Nanobody variants against a bacterial cupin type-2 domain-containing protein

Target, the cupin protein: MVIDWSKLPAVPGMRPGSVRRGICADQISAVQIEVAADAEFDGKTHWHEHEQILVVVSGFCKIVIDGQTMTARQGDLVFFPSKSRHAVIGTGPEGCVYYELFAPARPDQLPGWVGSSPLRFD

Starting nanobody: ELQLVESGGGLVQAGGSLTVSCAASGSTGRILYMGWSRQAPGKERELVAEIMRSGNTNYADTVKGRFTISRDNAKNTLYLQMNSLKPEDTAMYYCAALTLDVEELRDYFYWGQGTQVTVSG

Backbone model:
């Protein structure tokens, strides 16, 4: 089955100017993030037990992982080790679109979630 | 498409015990998560206990050691055993479920109508 993002509900992403759509299965989850060119970034990192892969679909984004800043561009994959302190901290003049994959799954990213959150902050 | 029906609520004396149940029925995909939340008069709904498809559980601090969540997968029924009940546990108890529709590849979140638990004394 091919996921049709347009049939999944959009909710505000982690920061102003972003939109998230997601799907959660037993062991893995995926989200699509659309980041507007004027999105706001506070640089605040978070961590979680989940391993994470970010796939840049269009544009580029600036990312920090454990204090190391990098730019990811269309076609790049960025791996986030379990418990790494990370954030998306910027984007380009046209914004960006990226996917994030998580293992284990992150149902807390779905609209209407009322359970516990796995996100940690220092 | 999923229907959640709670039952087993009622009036109980402080220190007593009660089990509430939630029966899940309907044509649906896999149930990934079920949980109990509660809402007391004048308060916001709060998470009480939750169980993932894997069997992992989590509890609110206010109920740890007194409440036990369990699930009978054969009957698609969620249970909450409540022991050492206190007047502060008085609330409408709601069942929730997260499902994956494997044909549509979309998650859905469902609530039941609730069952009232009243703890006196």
């Amino acid at each position: 089955m091919v996921i049709d993002w347009s049939k999944l509900p959009a909710v505000p992403g982690m920061r102003p100017g972003s939109v998230r759509r997601g799907i959660c299965a037993d062991q893995i989850s995926a989200v699509q993030i659309e980041v507007a060119a004027d999105a706001e970034f506070d640089g605040k990192t978070h961590w979680h037990e989940h391993e994470q892969i970010l796939v840049v679909v269009s544009g580029f984004c600036k990312i920090v992982i454990d204090g190391q800043t990098m730019t990811a561009r269309q076609g790049d994959l960025v791996f986030f080790p379990s418990k790494s302190r990370h954030a998306v901290i910027g984007t380009g003049p046209e914004g960006c679109v990226y996917y994030e994959l998580f293992a284990p799954a992150r149902p807390d990213q779905l609209p209407g979630w009322v359970g516990s959150s796995p996100l940690r902050f220092d | 498409e999923l229907q959640l029906v709670e039952s087993g609520g009622g009036l109980v004396q402080a220190g007593g015990s009660l089990t509430v149940s939630c029966a899940a029925s309907g044509s649906t995909g896999r149930i990934l998560y079920m949980g109990w939340s509660r809402q007391a008069p004048g308060k916001e709904r709060e998470l009480v206990a939750e169980i993932m498809r894997s069997g992992n559980t989590n509890y609110a601090d206010t109920v740890k050691g007194r409440f036990t969540i369990s699930r009978d997968n054969a009957k698609n029924t969620l249970y909450l055993q409540m022991n050492s009940l206190k007047p502060e546990d008085t609330a409408m108890y709601y069942c929730a479920a997260l499902t994956l529709d494997v044909e549509e590849l979309r998650d859905y979140f469902y609530w039941g109508q609730g069952t009232q638990v009243t703890v006196s004394g």

The site consists mostly of target loops and draws on three stretches: the N-terminus from Met1 to Pro9, a strand and loop from Gly22 to Gln27, and the region from Pro104 to Arg120. Both chains are numbered sequentially, with no antibody numbering scheme. None of these binders has been made or assayed, so all structures and binding effects are predictions.

In the starting nanobody, which is the first running best, CDR3 reaches all three stretches. The binder's Arg30 and Arg53 form salt bridges with target Asp26, and its framework rests against target Val114 and Gly115.

Round 1 makes the CDR3 mutation D107Y, giving a much poorer predicted binder. The binder's Asp107 hydrogen-bonds to the backbone of target Cys24 and fits against Cys24 and Leu110. With tyrosine the nanobody cannot be placed reliably, perhaps because the ring is too large for that space.

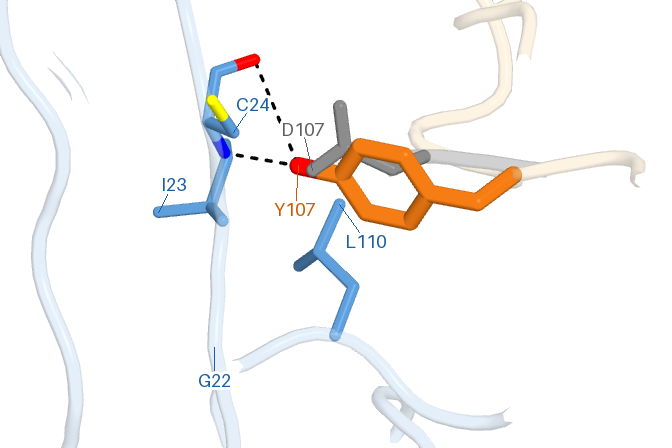
D107Y beside target Cys24 and Leu110, with the old side chain in gray, the new one in orange and target residues in blue. Only one of the repeated predictions is pictured each time, with dashes for its possible hydrogen bonds; the text goes by what most predictions agree on, which may be fewer bonds.

Round 2 tries D107V, and the modelled interaction gets much weaker. The binding arrangement is again uncertain. Valine is compact, but its side chain cannot hydrogen-bond to target Cys24, which suggests that polarity matters here as well as size.

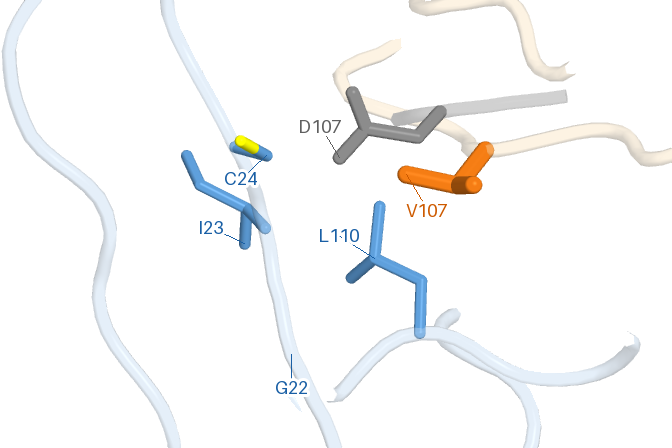
D107V with target Gly22, Ile23, Cys24 and Leu110.

Round 3 pairs L105P with R106K in CDR3, a combination expected to hurt. The binder's Leu105 lies against target Met1 and Ile3, while its Arg106 touches target Leu8 and hydrogen-bonds to the backbone of Lys7. The variant has no dependable placement. Proline may distort the loop, or lysine may replace arginine poorly; the two effects cannot be separated.

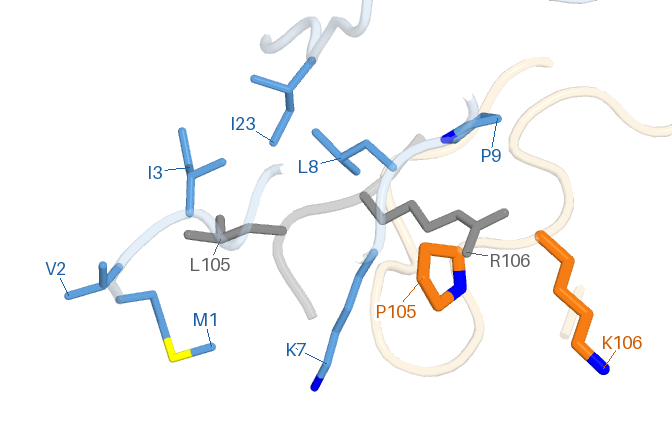
L105P and R106K, overlaid on the earlier design's pose, near target Met1, Ile3, Lys7 and Leu8.

Round 4 combines Y33F in CDR1 with D107A and yields a poorer predicted binder, whose contacts are uncertain. Phenylalanine retains a ring like the one binder Tyr33 sets against target Trp113, whereas alanine removes the group that bonds to target Cys24. The latter seems the likelier cause, though neither mutation is tested alone.

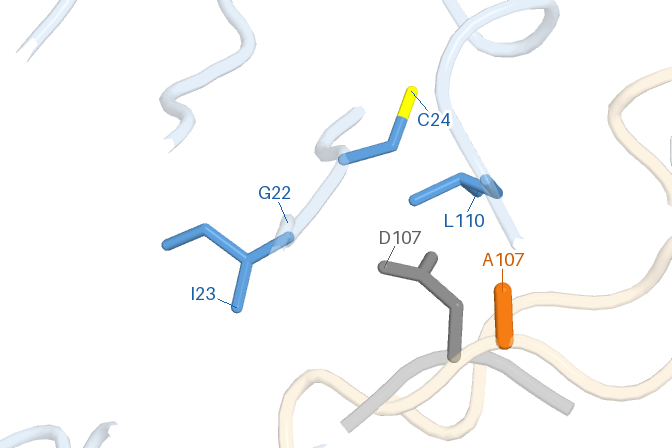
D107A next to target Cys24 and Leu110.

In round 5, F109L in CDR3 is expected to hurt considerably. The binder's Phe109 lies against target Gly112 and Trp113, and with leucine no trustworthy complex emerges. Both side chains are hydrophobic, so this loop probably needs the broad, flat face of a ring.

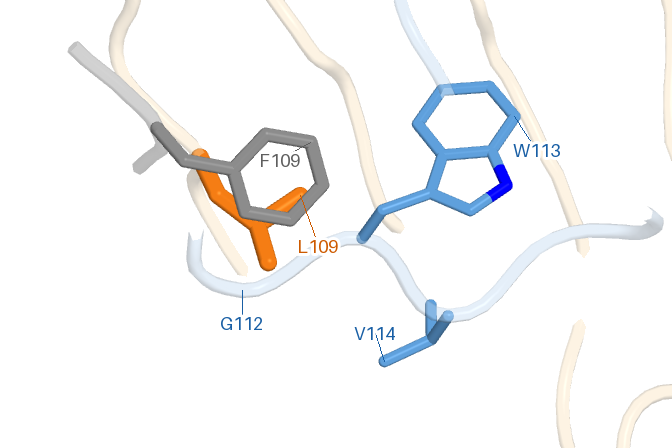
F109L beside target Gly112, Trp113 and Val114.

Round 6 brings L32V in CDR1 together with L105R, and the modelled interaction becomes far weaker. In the running best, binder Leu32 covers target Cys24, Ala25 and Asp26, and binder Leu105 meets the target's N-terminus. The variant's position is unresolved, so the contacts cannot show which mutation is responsible.

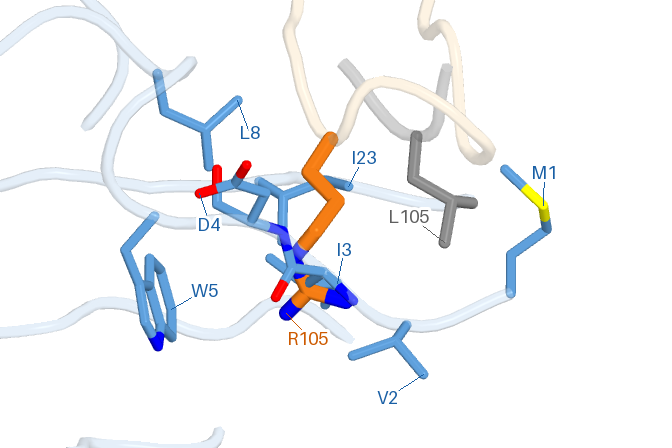
L105R, overlaid on the earlier design's pose, near target Met1, Ile3 and Ile23.

Round 7 takes L105R alone, which also makes a far poorer predicted binder. Again there is no reliable placement, so arginine is enough to account for the previous result. A long, charged side chain is plausibly a bad match for the nonpolar target Met1 and Ile3.

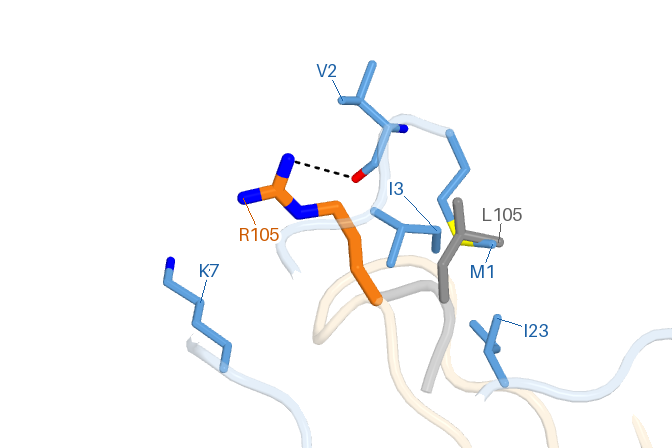
L105R with target Met1, Val2, Ile3, Lys7 and Ile23.

Round 8 tries D107N, and the modelled interaction gets much stronger. The binder's Asn107 keeps the hydrogen bond to the target Cys24 backbone and the fit against Cys24 and Leu110, so the contacts alone do not explain the gain. One inference is that a neutral amide is easier to bury than a carboxylate of nearly the same shape; it can also donate hydrogen bonds as well as accept them. This variant becomes the running best.

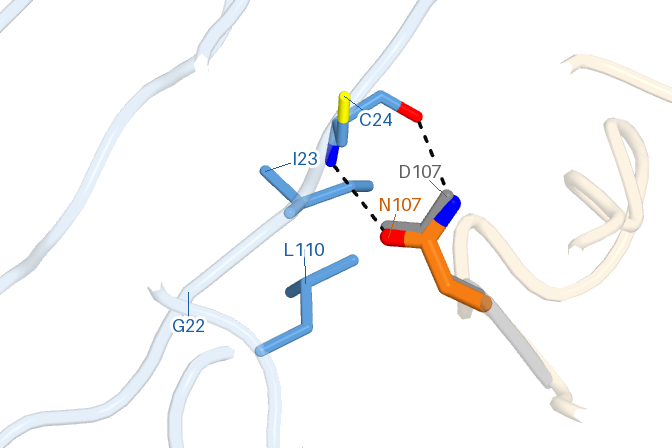
D107N beside target Cys24 and Leu110.

Round 9 follows with N107M, which is expected to hurt greatly. Methionine is neutral too, but it is longer and lacks the amide that bonds to target Cys24, and the complex becomes uncertain. Removing the charge appears insufficient without a short polar group. The binder keeps Asn107.

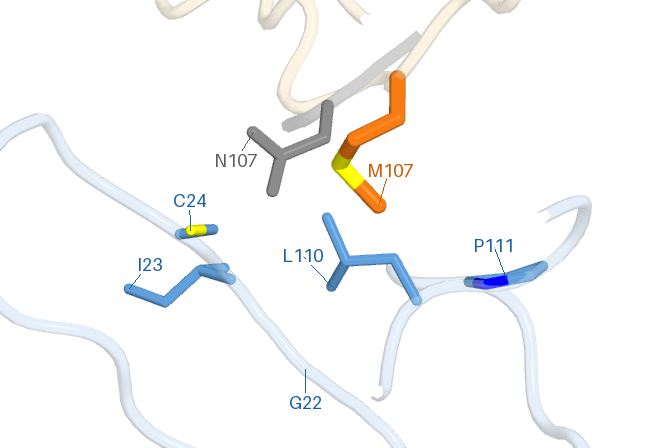
N107M near target Cys24, Leu110 and Pro111.

Round 10 joins R53Y in CDR2 to L98F in CDR3, producing a poorer predicted binder. Where binder Leu98 touches target Leu110, phenylalanine also reaches Cys24, Pro107 and Trp113. However, binder Tyr53 only grazes target Asp26, giving up the salt bridge, and binder Arg106 loses its hydrogen bond to target Lys7. The polar losses may outweigh the added packing, or the larger ring may crowd the interface.

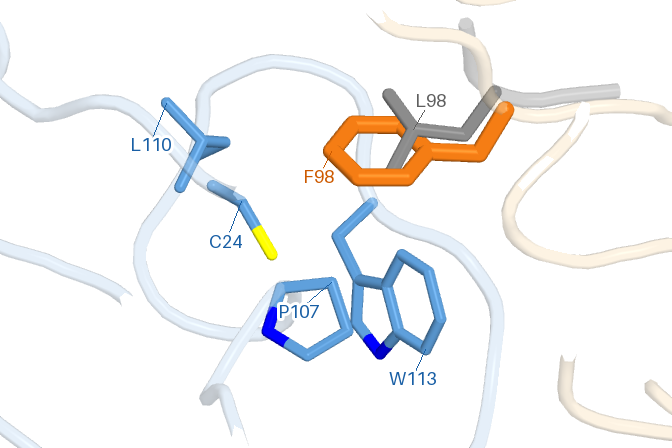
L98F among target Cys24, Pro107, Leu110 and Trp113.

In round 11, L105S leaves predicted binding about the same. The binder's Leu105 now contacts target Met1, Ile3 and Ile23, of which serine retains only Met1. Binder Leu100 also picks up Met1, while binder Arg106 lets go of target Lys7 and Leu8. Leucine's wider contact seems dispensable in this background, but the running best is unchanged.

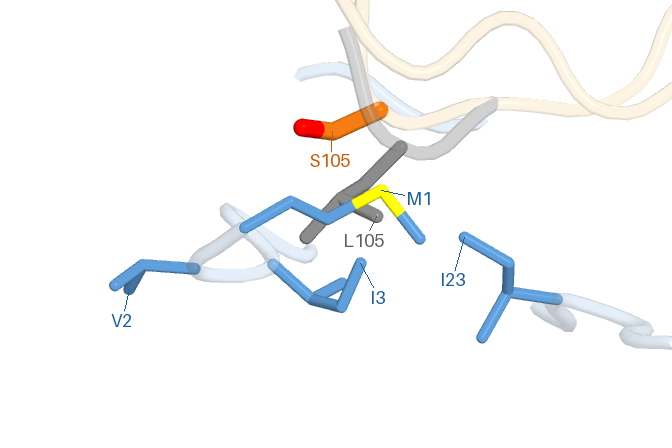
L105S with target Met1, Val2, Ile3 and Ile23.

Round 12 combines L32V with L105A, and the result is a better predicted binder. Both smaller side chains touch less: binder Val32 keeps only target Ala25, and binder Ala105 only target Met1. Elsewhere, the binder's Tyr33, Arg45 and Arg53 gain packing with target Pro107, Val114 and Asp26, respectively. Binder Leu47 leaves target Gly115, and binder Glu50 loses its hydrogen bonding to target Ser116. Less bulk may let the nanobody settle differently, though neither mutation can be credited separately. Both join D107N in the running best.

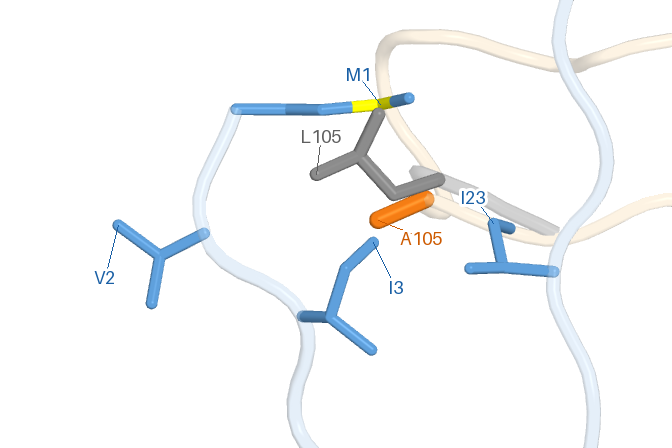
L105A near target Met1, Ile3 and Ile23.

Round 13 makes Y33M, with little change in the modelled interaction. The binder's Tyr33 touches target Pro107 and Trp113, whereas methionine meets only Pro107. Binder Glu50 gains a hydrogen bond to Trp113, but binder Leu98 parts from target Pro107 and binder Trp111 loses its bond to the target Gly112 backbone. These shifts may roughly cancel, and tyrosine stays.

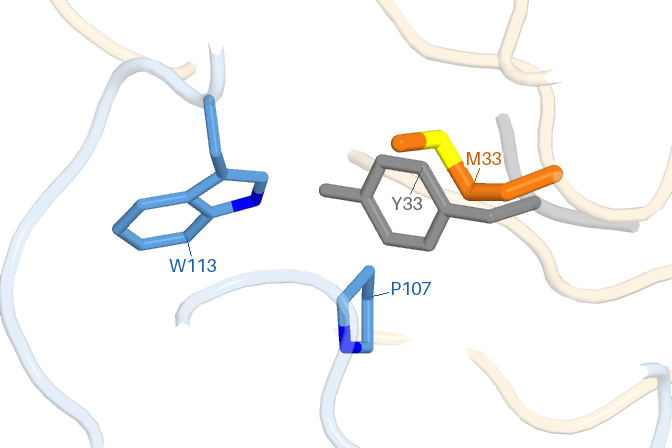
Y33M beside target Pro107 and Trp113.

In round 14, N56Y in CDR2 is expected to help. The binder's Asn56 hardly reaches target Pro104, while tyrosine rests against it. Aromatic rings often pair well with proline rings, which is a likely source of the gain. The mutation is carried into the running best.

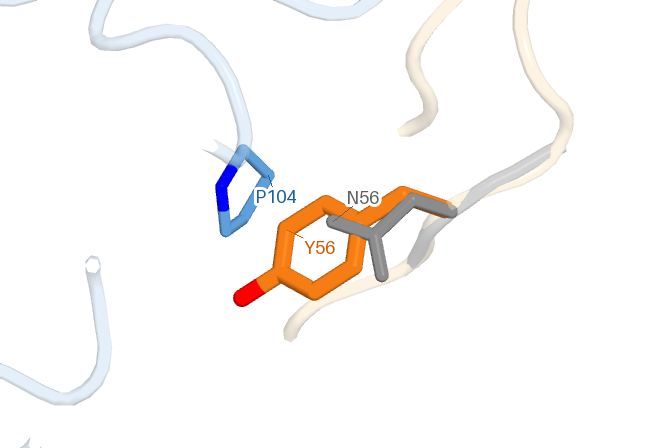
N56Y next to target Pro104.

Round 15 tries A105M, and predicted binding holds about level. Methionine extends the contact from target Met1 to Ile3 and Ile23. The binder's Arg106 and Trp111 gain target Leu8 and Trp113, respectively, but its Leu100 loses target Met1 and its Lys64 comes near the similarly charged target Arg120. Extra coverage of this patch again brings no evident benefit, and alanine remains.

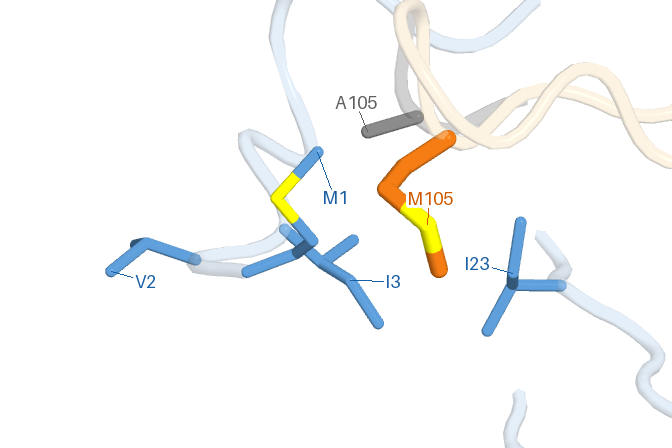
A105M with target Met1, Val2, Ile3 and Ile23.

Round 16 makes R106G, and the modelled interaction gets weaker. In the running best, binder Arg106 leans on target Pro9. Glycine only brushes target Leu8 and Ile23, although binder Asn107 gains contact with Ile23. The lost side chain and a more flexible CDR3 could both contribute, and arginine is kept.

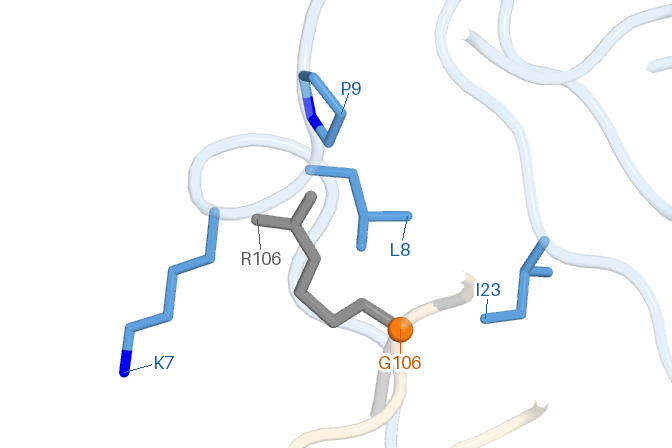
R106G near target Lys7, Leu8, Pro9 and Ile23.

The best design overall is the round 14 variant, which carries L32V, N56Y, L105A and D107N and is a far better predicted binder than the start.

Its sequence: ELQLVESGGGLVQAGGSLTVSCAASGSTGRIVYMGWSRQAPGKERELVAEIMRSGYTNYADTVKGRFTISRDNAKNTLYLQMNSLKPEDTAMYYCAALTLDVEEARNYFYWGQGTQVTVSG

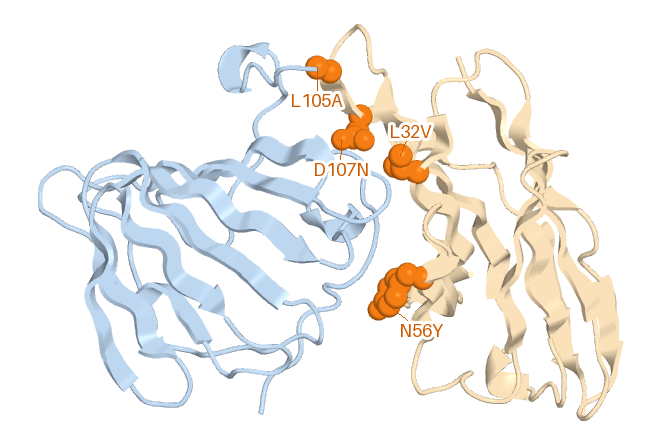
The whole final complex, with the target in pale blue, the binder in pale orange and the side chains that differ from the start as orange spheres.

Against this target, the predictions favor an interface centered on CDR3. Binder position 107 does best with a short, neutral amide that bonds to the target Cys24 backbone; aspartate is much poorer, and tyrosine, valine and methionine are to be avoided. Binder position 109 favors phenylalanine over leucine, its ring meeting target Pro107, Leu110, Gly112 and Trp113 in the final model.

Around that center, the predictions favor tyrosine at binder position 56 against target Pro104, and arginine over glycine at 106 beside target Pro9. The binder's smaller Val32 and Ala105 are favored as a pair, as is keeping Arg53 and Leu98 rather than making both aromatic. Binder Arg30 supplies a positive partner for target Asp26, though it is never varied, and binder position 33 accepts tyrosine or methionine. Position 105 tolerates several uncharged side chains, but arginine, tried only alongside binder Asp107, is expected to hurt badly. Adding bulk merely to touch more of the target's N-terminus brings no predicted gain.